# Side-chain requirements of a minibinder against YlxQ

The site on YlxQ, a putative ribosomal protein from Eubacteriales, combines exposed nonpolar side chains with flexible basic ones. A binder has to cover the former without stranding the charges of the latter. All structures and outcomes described here are computed predictions, and none comes from an assay.

Target sequence: MLLNRDAANLLGLMVRAGALVSGSQVLPAVRQKQAVLVLLASDSSQGTQKQVTDKCHYYQVECLMVEDSEALSTAIGKHNRKSVAILNAGFAKKLKEKLGVGEENGETK

Starting 70-residue minibinder: SRRIIRRLGRRLERLLREYRRLEGEEREKRVVVRLAEGAWRSAGDDIEDAMIIVMAVAMAVARLRRERAQ

Predicted complex (target, then binder):
């Protein structure tokens, strides 16, 4: 899915609020159950995609593919970031709403 | 309601005023202000969006204060 302006703006605020980590901090945050949502760049290597998605699945953390690492890095004011972990449920919920994801969450159950 | 949005807006103004007065990297501070103001305009009457913006800026203020104290 593409990072629209509203999602990118929220990501920029999240990192500066301390509610988001990136790069080498992502998988530790998943393992320590601090991450509530991971965004993974679609242009990351197949090895990275498998590693991140497998860890997220194991620890029951939602993982969304976004296009692309340049957009993700620019949104958070960093370089060469293939993934980010959102550490706050409220921010994660809002981010998913801006990406158009939240309505398929199983409300019919 | 409009009352809640107006109250959150006044709180955001106070937080941004404080944020601009704190010592810190000026380029990054301008980015936070710009992002917060843009997000506020996009939120409209959505109380949950407004609350998220206020929370994000409050956390950024607290973080910058902590960095200055170190």
């Amino acid at each position: 899915m593409l990072l629209n302006r509203d999602a990118a703006n929220l990501l920029g605020l999240m990192v500066r609020a301390g509610a988001l980590v990136s790069g080498s901090q992502v998988l530790p945050a998943v393992r320590q159950k601090q991450a509530v949502l991971v965004l993974l760049a679609s242009d990351s290597s197949q090895g990275t995609q498998k590693q991140v998605t497998d860890k997220c699945h194991y620890y029951q953390v939602e993982c969304l593919m976004v296009e692309d690492s340049e957009a993700l890095s620019t949104a958070i004011g960093k370089h060469n970031r293939k993934s980010v972990a959102i550490l706050n449920a409220g921010f994660a919920k809002k981010l998913k709403e801006k990406l158009g994801v939240g309505e398929e969450n199983g409300e019919t159950k | 309601s409009r009352r809640i949005i107006r109250r959150l807006g006044r709180r955001l103004e106070r937080l941004l005023r404080e944020y601009r007065r704190l010592e810190g990297e000026e380029r990054e501070k301008r980015v936070v202000v710009r992002l917060a103001e843009g997000a506020w305009r996009s939120a409209g009457d959505d109380i949950e969006d407004a609350m998220i913006i206020v929370m994000a800026v409050a956390m950024a203020v607290a973080r910058l204060r902590r960095e200055r104290a170190q």

The binder meets the target mainly through helices 2 and 3. Each round mutates the parent, the best design so far, and is judged against it. Mutations carry forward only where stated.

## Around target Arg16 and Phe91

Round 1 combines p.Glu28Asn in helix 2 with p.Ala56Val in helix 3. Glu28 forms a salt bridge with target Arg16, and Ala56 rests on target Phe91. The pair is expected to hurt. Val56 additionally reaches target Leu13 and Met14, but Asn28 trades the salt bridge for a hydrogen bond, a loss that may outweigh the added packing.

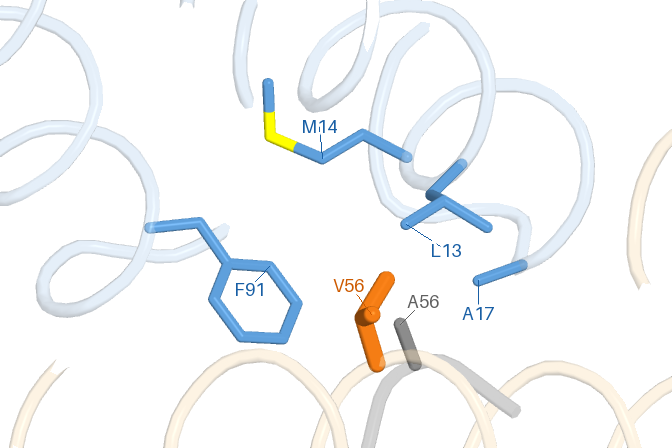
Binder p.Ala56Val (old side chain gray, new orange) beside target Leu13, Met14 and Phe91 (blue). In every panel, a dashed line is a polar contact in that particular model; only those that persist from model to model count as bonds in the text.

Round 2 introduces p.Glu28His, p.Leu35Phe and p.Arg63Ala. Glu28 pairs with target Arg16, Leu35 in helix 2 covers target Asn9, Gly12 and Leu13, and Arg63 in helix 3 hydrogen-bonds to the target backbone at Val15 and Arg16. This set is expected to hurt greatly. No reliable binding arrangement emerges, possibly because polar anchors on both helices disappear together.

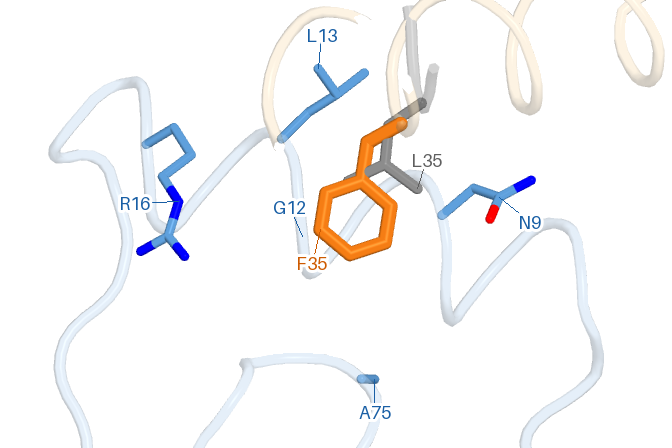
Binder p.Leu35Phe beside target Asn9, Gly12 and Leu13.

Round 3 makes p.Val31Tyr, p.Ile52His and p.Arg63Gln. Val31 grazes target Arg16, Ile52 lies against target Gly90, Phe91 and Lys94, and Arg63 holds the target backbone. The mutations are expected to hurt severely. The binder's placement becomes uncertain, so contacts cannot assign the cause.

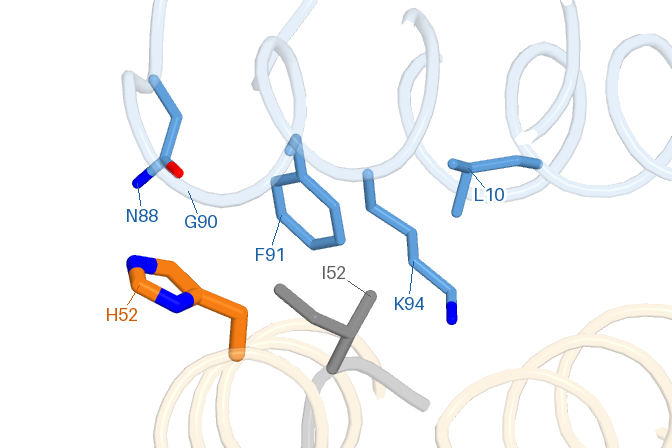
Binder p.Ile52His near target Gly90, Phe91 and Lys94.

In round 4, p.Met55Glu and p.Ala56Ile alter helix 3 neighbours that both touch target Phe91. Together they are expected to help, and the variant becomes the parent. Both retain that contact, while Ile56 extends to target Leu10 and Leu13. Fuller coverage of the nonpolar patch is a plausible reason, although neither mutation is isolated.

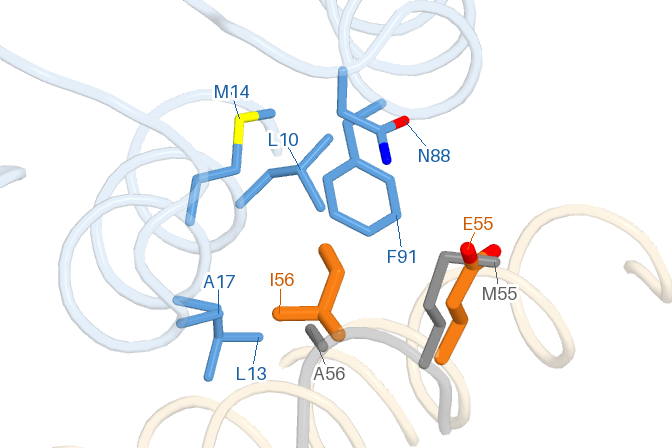
Binder p.Ala56Ile and p.Met55Glu with target Leu10, Leu13 and Phe91.

## Helix 2 and the charged rim

Round 5 brings p.Glu28Lys, p.Ser42Gly and p.Asp46Tyr. Glu28 bridges to target Arg16, Ser42 skims target Asp6, and Asp46, in a loop, has no stable partner. The combination is expected to hurt. Lys28 hardly meets Arg16, consistent with repulsion between like charges, and glycine may also destabilize helix 2.

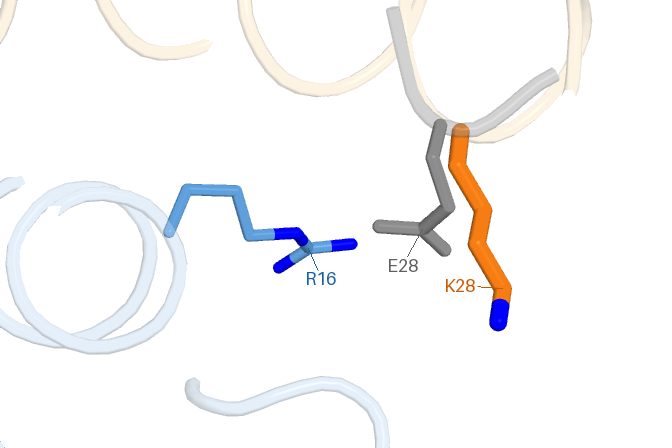
Binder p.Glu28Lys opposite target Arg16.

Round 6 applies p.Leu35Lys, p.Asp49Gly and p.Glu55Ala. Leu35 covers target Asn9, Gly12 and Leu13, Asp49 pairs with target Lys94 and Lys98, and Glu55 touches target Phe91. These changes are expected to hurt substantially. Lys35 and Ala55 keep the old partners, but the salt bridges of binder positions 28, 48 and 49 vanish. A new one from Asp46 to target Lys94 apparently cannot compensate.

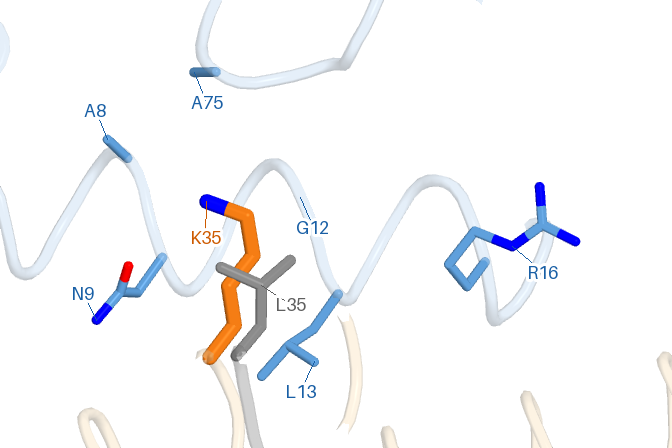
Binder p.Leu35Lys beside target Asn9, Gly12 and Leu13.

Round 7 tests p.Leu35Glu, p.Glu55Ala and p.Ile56Leu. Leu35 and Ile56 share target Leu13, Glu55 and Ile56 share target Phe91, and Ile56 also meets target Leu10. The set is expected to hurt. Leu56 exchanges Leu10 for target Met14, Ala55 loses steady contact, and Glu35 occupies the former leucine site. Removing water from a carboxylate there is probably costly.

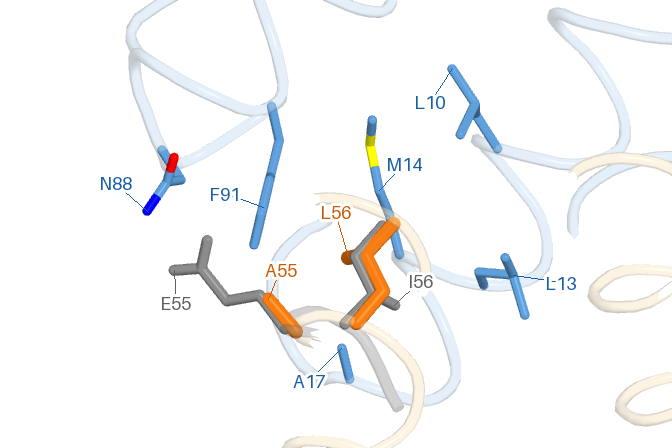
Binder p.Ile56Leu and p.Glu55Ala with target Leu13, Met14 and Phe91.

Round 8 comprises p.Asp46Gln, p.Asp49Lys and p.Arg63Glu. Asp46 is unengaged, Asp49 bridges to target Lys94 and Lys98, and Arg63 bonds to the target backbone. They are expected to hurt greatly, and no dependable complex is predicted. The charge reversals plausibly set lysine against lysines and a carboxylate against backbone carbonyls.

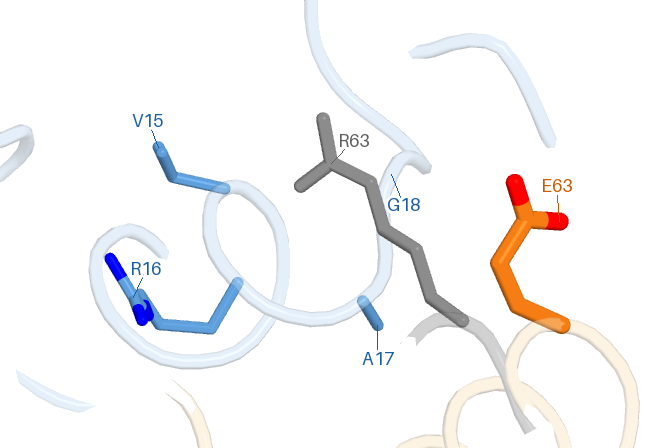
Binder p.Arg63Glu near target Val15, Arg16 and Gly18.

In round 9, p.Val31Trp and p.Ser42Met enlarge helix 2 residues that only brush target Arg16 and Asp6, respectively. Doing so is expected to hurt considerably. Trp31 now lies against target Arg16 and Ile76, and Met42 against Asp6, so the contacts do not explain the decline.

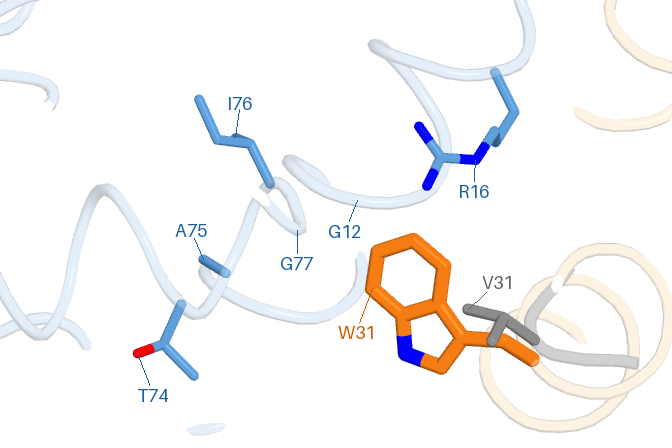
Binder p.Val31Trp with target Arg16 and Ile76.

## The patch at target Leu13 and Phe91

Round 10 joins p.Leu35Ile, p.Ile52Thr and p.Ile56Leu. Leu35 contacts target Asn9, Gly12 and Leu13; Ile52, target Phe91 and Lys94; and Ile56, target Leu10, Leu13 and Phe91. The trio is expected to help and passes into the new parent. Ile35 releases Gly12, Thr52 releases Lys94, and Leu56 reaches target Met14 in place of Leu10. A better joint fit may be responsible, and the result suggests that round 7 suffers from its other mutations.

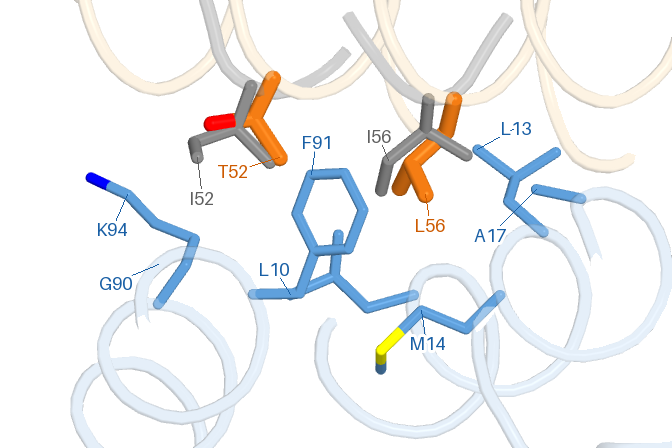
Binder p.Ile56Leu and p.Ile52Thr with target Leu13, Met14, Phe91 and Lys94.

Round 11 pairs p.Ile53Leu with p.Leu56Ile. Ile53 grazes target Leu13, while Leu56 sits among target Leu13, Met14 and Phe91. Swapping these isomers is expected to hurt severely. Both positions keep their partners, leaving no obvious explanation. Because Ile56 belongs to the gain in round 4, any penalty from its shape probably depends on its neighbours.

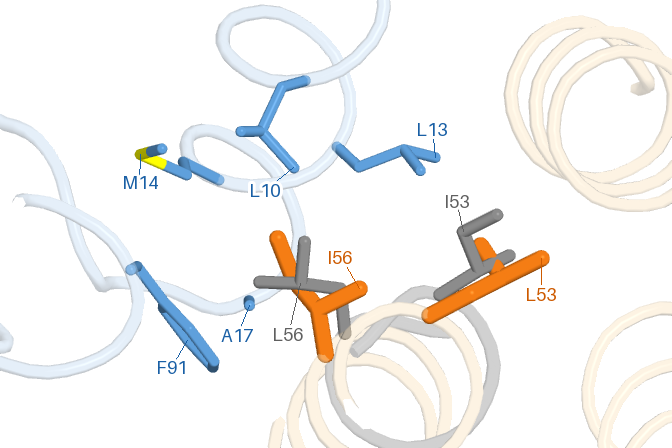
Binder p.Leu56Ile and p.Ile53Leu beside target Leu13, Met14 and Phe91.

Round 12 makes p.Lys29Glu, p.Ile35Leu and p.Leu56Ala. Lys29 has no lasting target contact, Ile35 touches target Asn9 and Leu13, and Leu56 spans the nonpolar patch. The changes are expected to hurt greatly. Leu35 regains target Gly12, but Ala56 reaches only target Phe91, probably leaving the patch underfilled.

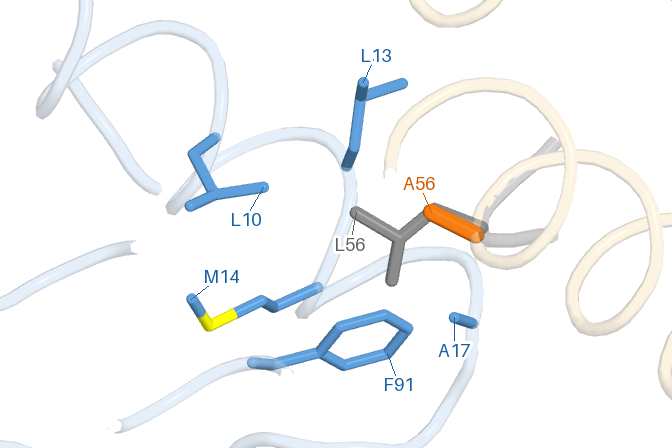
Binder p.Leu56Ala facing target Leu13, Met14 and Phe91.

## The flanks and their junction with the core

Round 13 introduces p.Ala36Arg, p.Glu55Gln and p.Arg63Glu. Ala36 skims target Leu13, Glu55 meets target Phe91, and Arg63 bonds to the backbone of target Val15. This combination is expected to hurt badly, and the binder cannot be placed with confidence. Loss of the hydrogen-bond donor and crowding by Arg36 could both contribute.

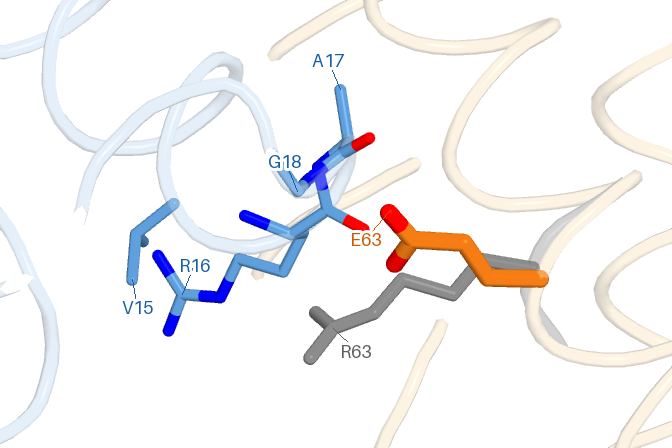
Binder p.Arg63Glu, superimposed on the parent's pose, near target Val15, Arg16 and Gly18.

Round 14 applies p.Glu28Asp, p.Ile35Leu and p.Asp46Asn. Glu28 pairs with target Arg16, Ile35 rests on target Asn9 and Leu13, and Asp46 lacks a steady partner. The net effect is expected to be roughly neutral, and the parent stays. Asp28 preserves the salt bridge, Leu35 adds target Gly12, and Asn46 brushes target Lys94. Conserved chemistry at 28 and 35 likely explains the tolerance.

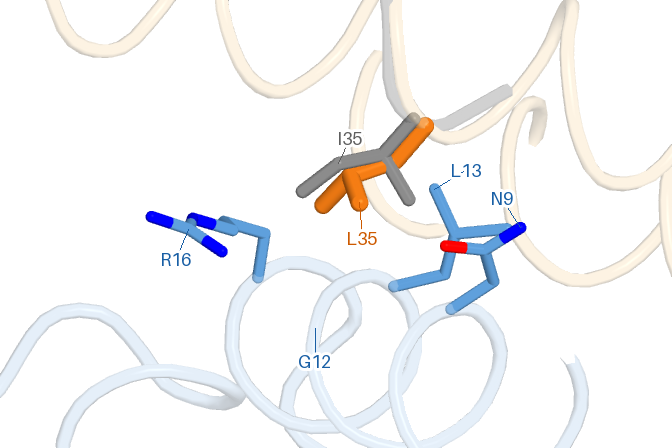
Binder p.Ile35Leu beside target Asn9, Gly12 and Leu13.

Round 15 tests p.Val32Glu, p.Glu55Trp and p.Met59Phe. Val32 lies along target Arg16, Glu55 touches target Phe91, and Met59 contacts target Ala17 and Phe91. The set is expected to hurt greatly. No well-defined complex results; the aromatic rings may crowd Phe91, but their effect cannot be separated from that of Glu32.

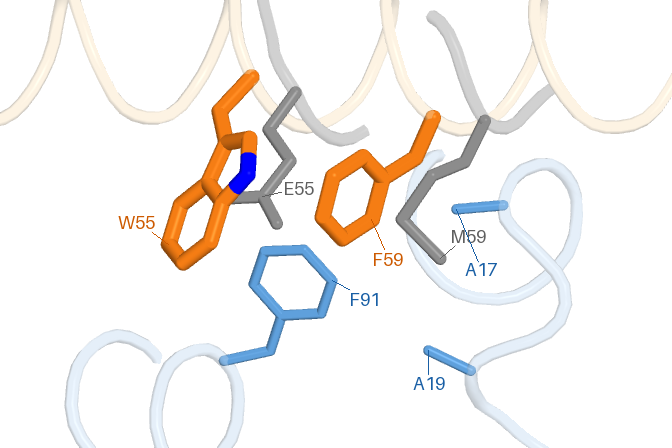
Binder p.Met59Phe and p.Glu55Trp with target Ala17, Ala19 and Phe91.

In round 16, p.Ala39Leu replaces a residue grazing target Asn9 and Leu13, and p.Leu56Tyr replaces one seated on target Leu13, Met14 and Phe91. Together they are expected to hurt severely. The binding geometry is unresolved, perhaps because the added bulk holds both helices off the surface.

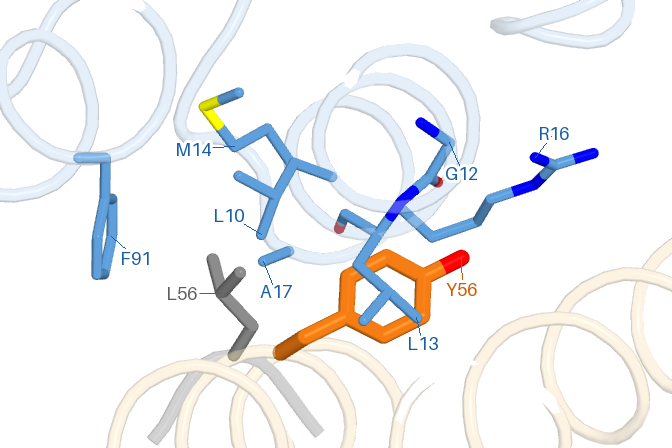
Binder p.Leu56Tyr, superimposed on the parent's pose, with target Leu13, Met14 and Phe91.

Round 17 combines p.Ile35Leu, p.Glu55Gln and p.Leu56Ala. Ile35 meets target Asn9 and Leu13, Glu55 touches target Phe91, and Leu56 covers the nonpolar patch. These mutations are expected to hurt. Leu35 adds target Gly12 and Gln55 keeps Phe91, but Ala56 again loses target Leu13 and Met14. Since Leu35 appears tolerated in round 14, the alanine is the likelier cause.

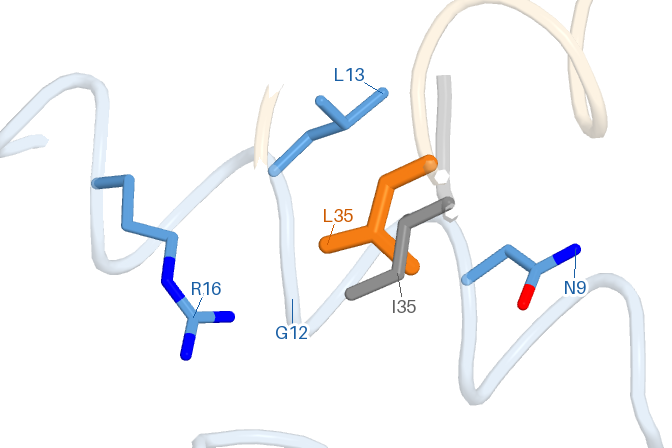
Binder p.Ile35Leu near target Asn9, Gly12 and Leu13.

Round 18 makes p.Val57Arg and p.Ala60Leu in helix 3, where Val57 brushes target Leu13 and Ala60 abuts target Arg16. The pair is expected to hurt substantially. No trustworthy placement is found, suggesting too little room for these larger side chains.

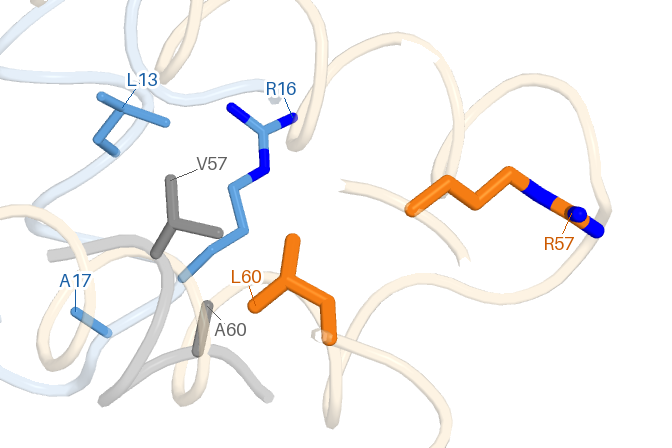
Binder p.Ala60Leu and p.Val57Arg, superimposed on the parent's pose, with target Leu13, Arg16 and Ala17.

Round 19 couples p.Glu28Asp with p.Ile35Asn. Glu28 bridges to target Arg16, and Ile35 covers target Asn9 and Leu13. The changes are expected to hurt. Asn35 keeps those neighbours, but Asp28 disengages, and binder Tyr19 hydrogen-bonds to Arg16. A polar amide probably suits Leu13 poorly, and the shorter acid may hold its bridge less reliably than round 14 suggests.

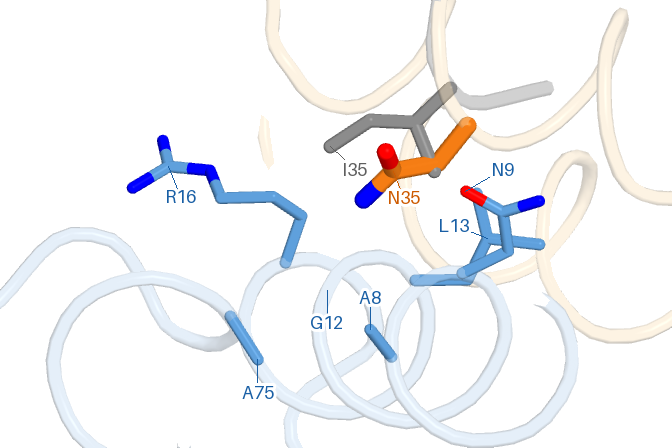
Binder p.Ile35Asn beside target Asn9, Leu13 and Arg16.

## The interface as a whole

The best design is that of round 10, which carries p.Leu35Ile, p.Ile52Thr, p.Met55Glu and p.Ala56Leu relative to the start. Together these are expected to help greatly, and the interface is predicted with confidence.

Final sequence: SRRIIRRLGRRLERLLREYRRLEGEEREKRVVVRIAEGAWRSAGDDIEDAMTIVELVAMAVARLRRERAQ

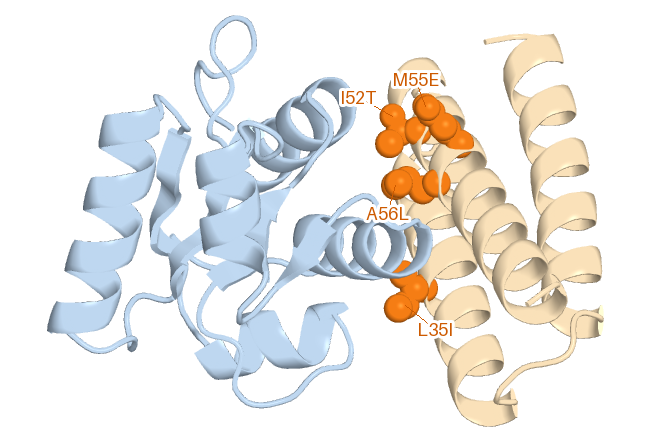
The final complex, with the target pale blue, the binder pale orange and side chains that differ from the start as orange spheres.

The predictions favor a core of medium-sized aliphatic side chains, although each preference is inferred from grouped mutations. Binder Leu56 covers target Leu13, Met14 and Phe91, and isoleucine or leucine at binder position 35 covers target Asn9 and Leu13. Binder Thr52, Glu55 and Met59 surround target Phe91, an edge that accepts some polarity.

At the rim, they favor an acid at binder position 28 for target Arg16, acids at 48 and 49 facing the target's Lys94 and Lys98 region, and arginine at 63 for the backbone of target Val15. Every variant lacking that arginine loses a reliable placement, though always alongside other mutations. The predictions argue against reversing these charges, placing a polar or charged residue at 35, shrinking 56 to alanine, or adding bulk around the core, particularly aromatic rings.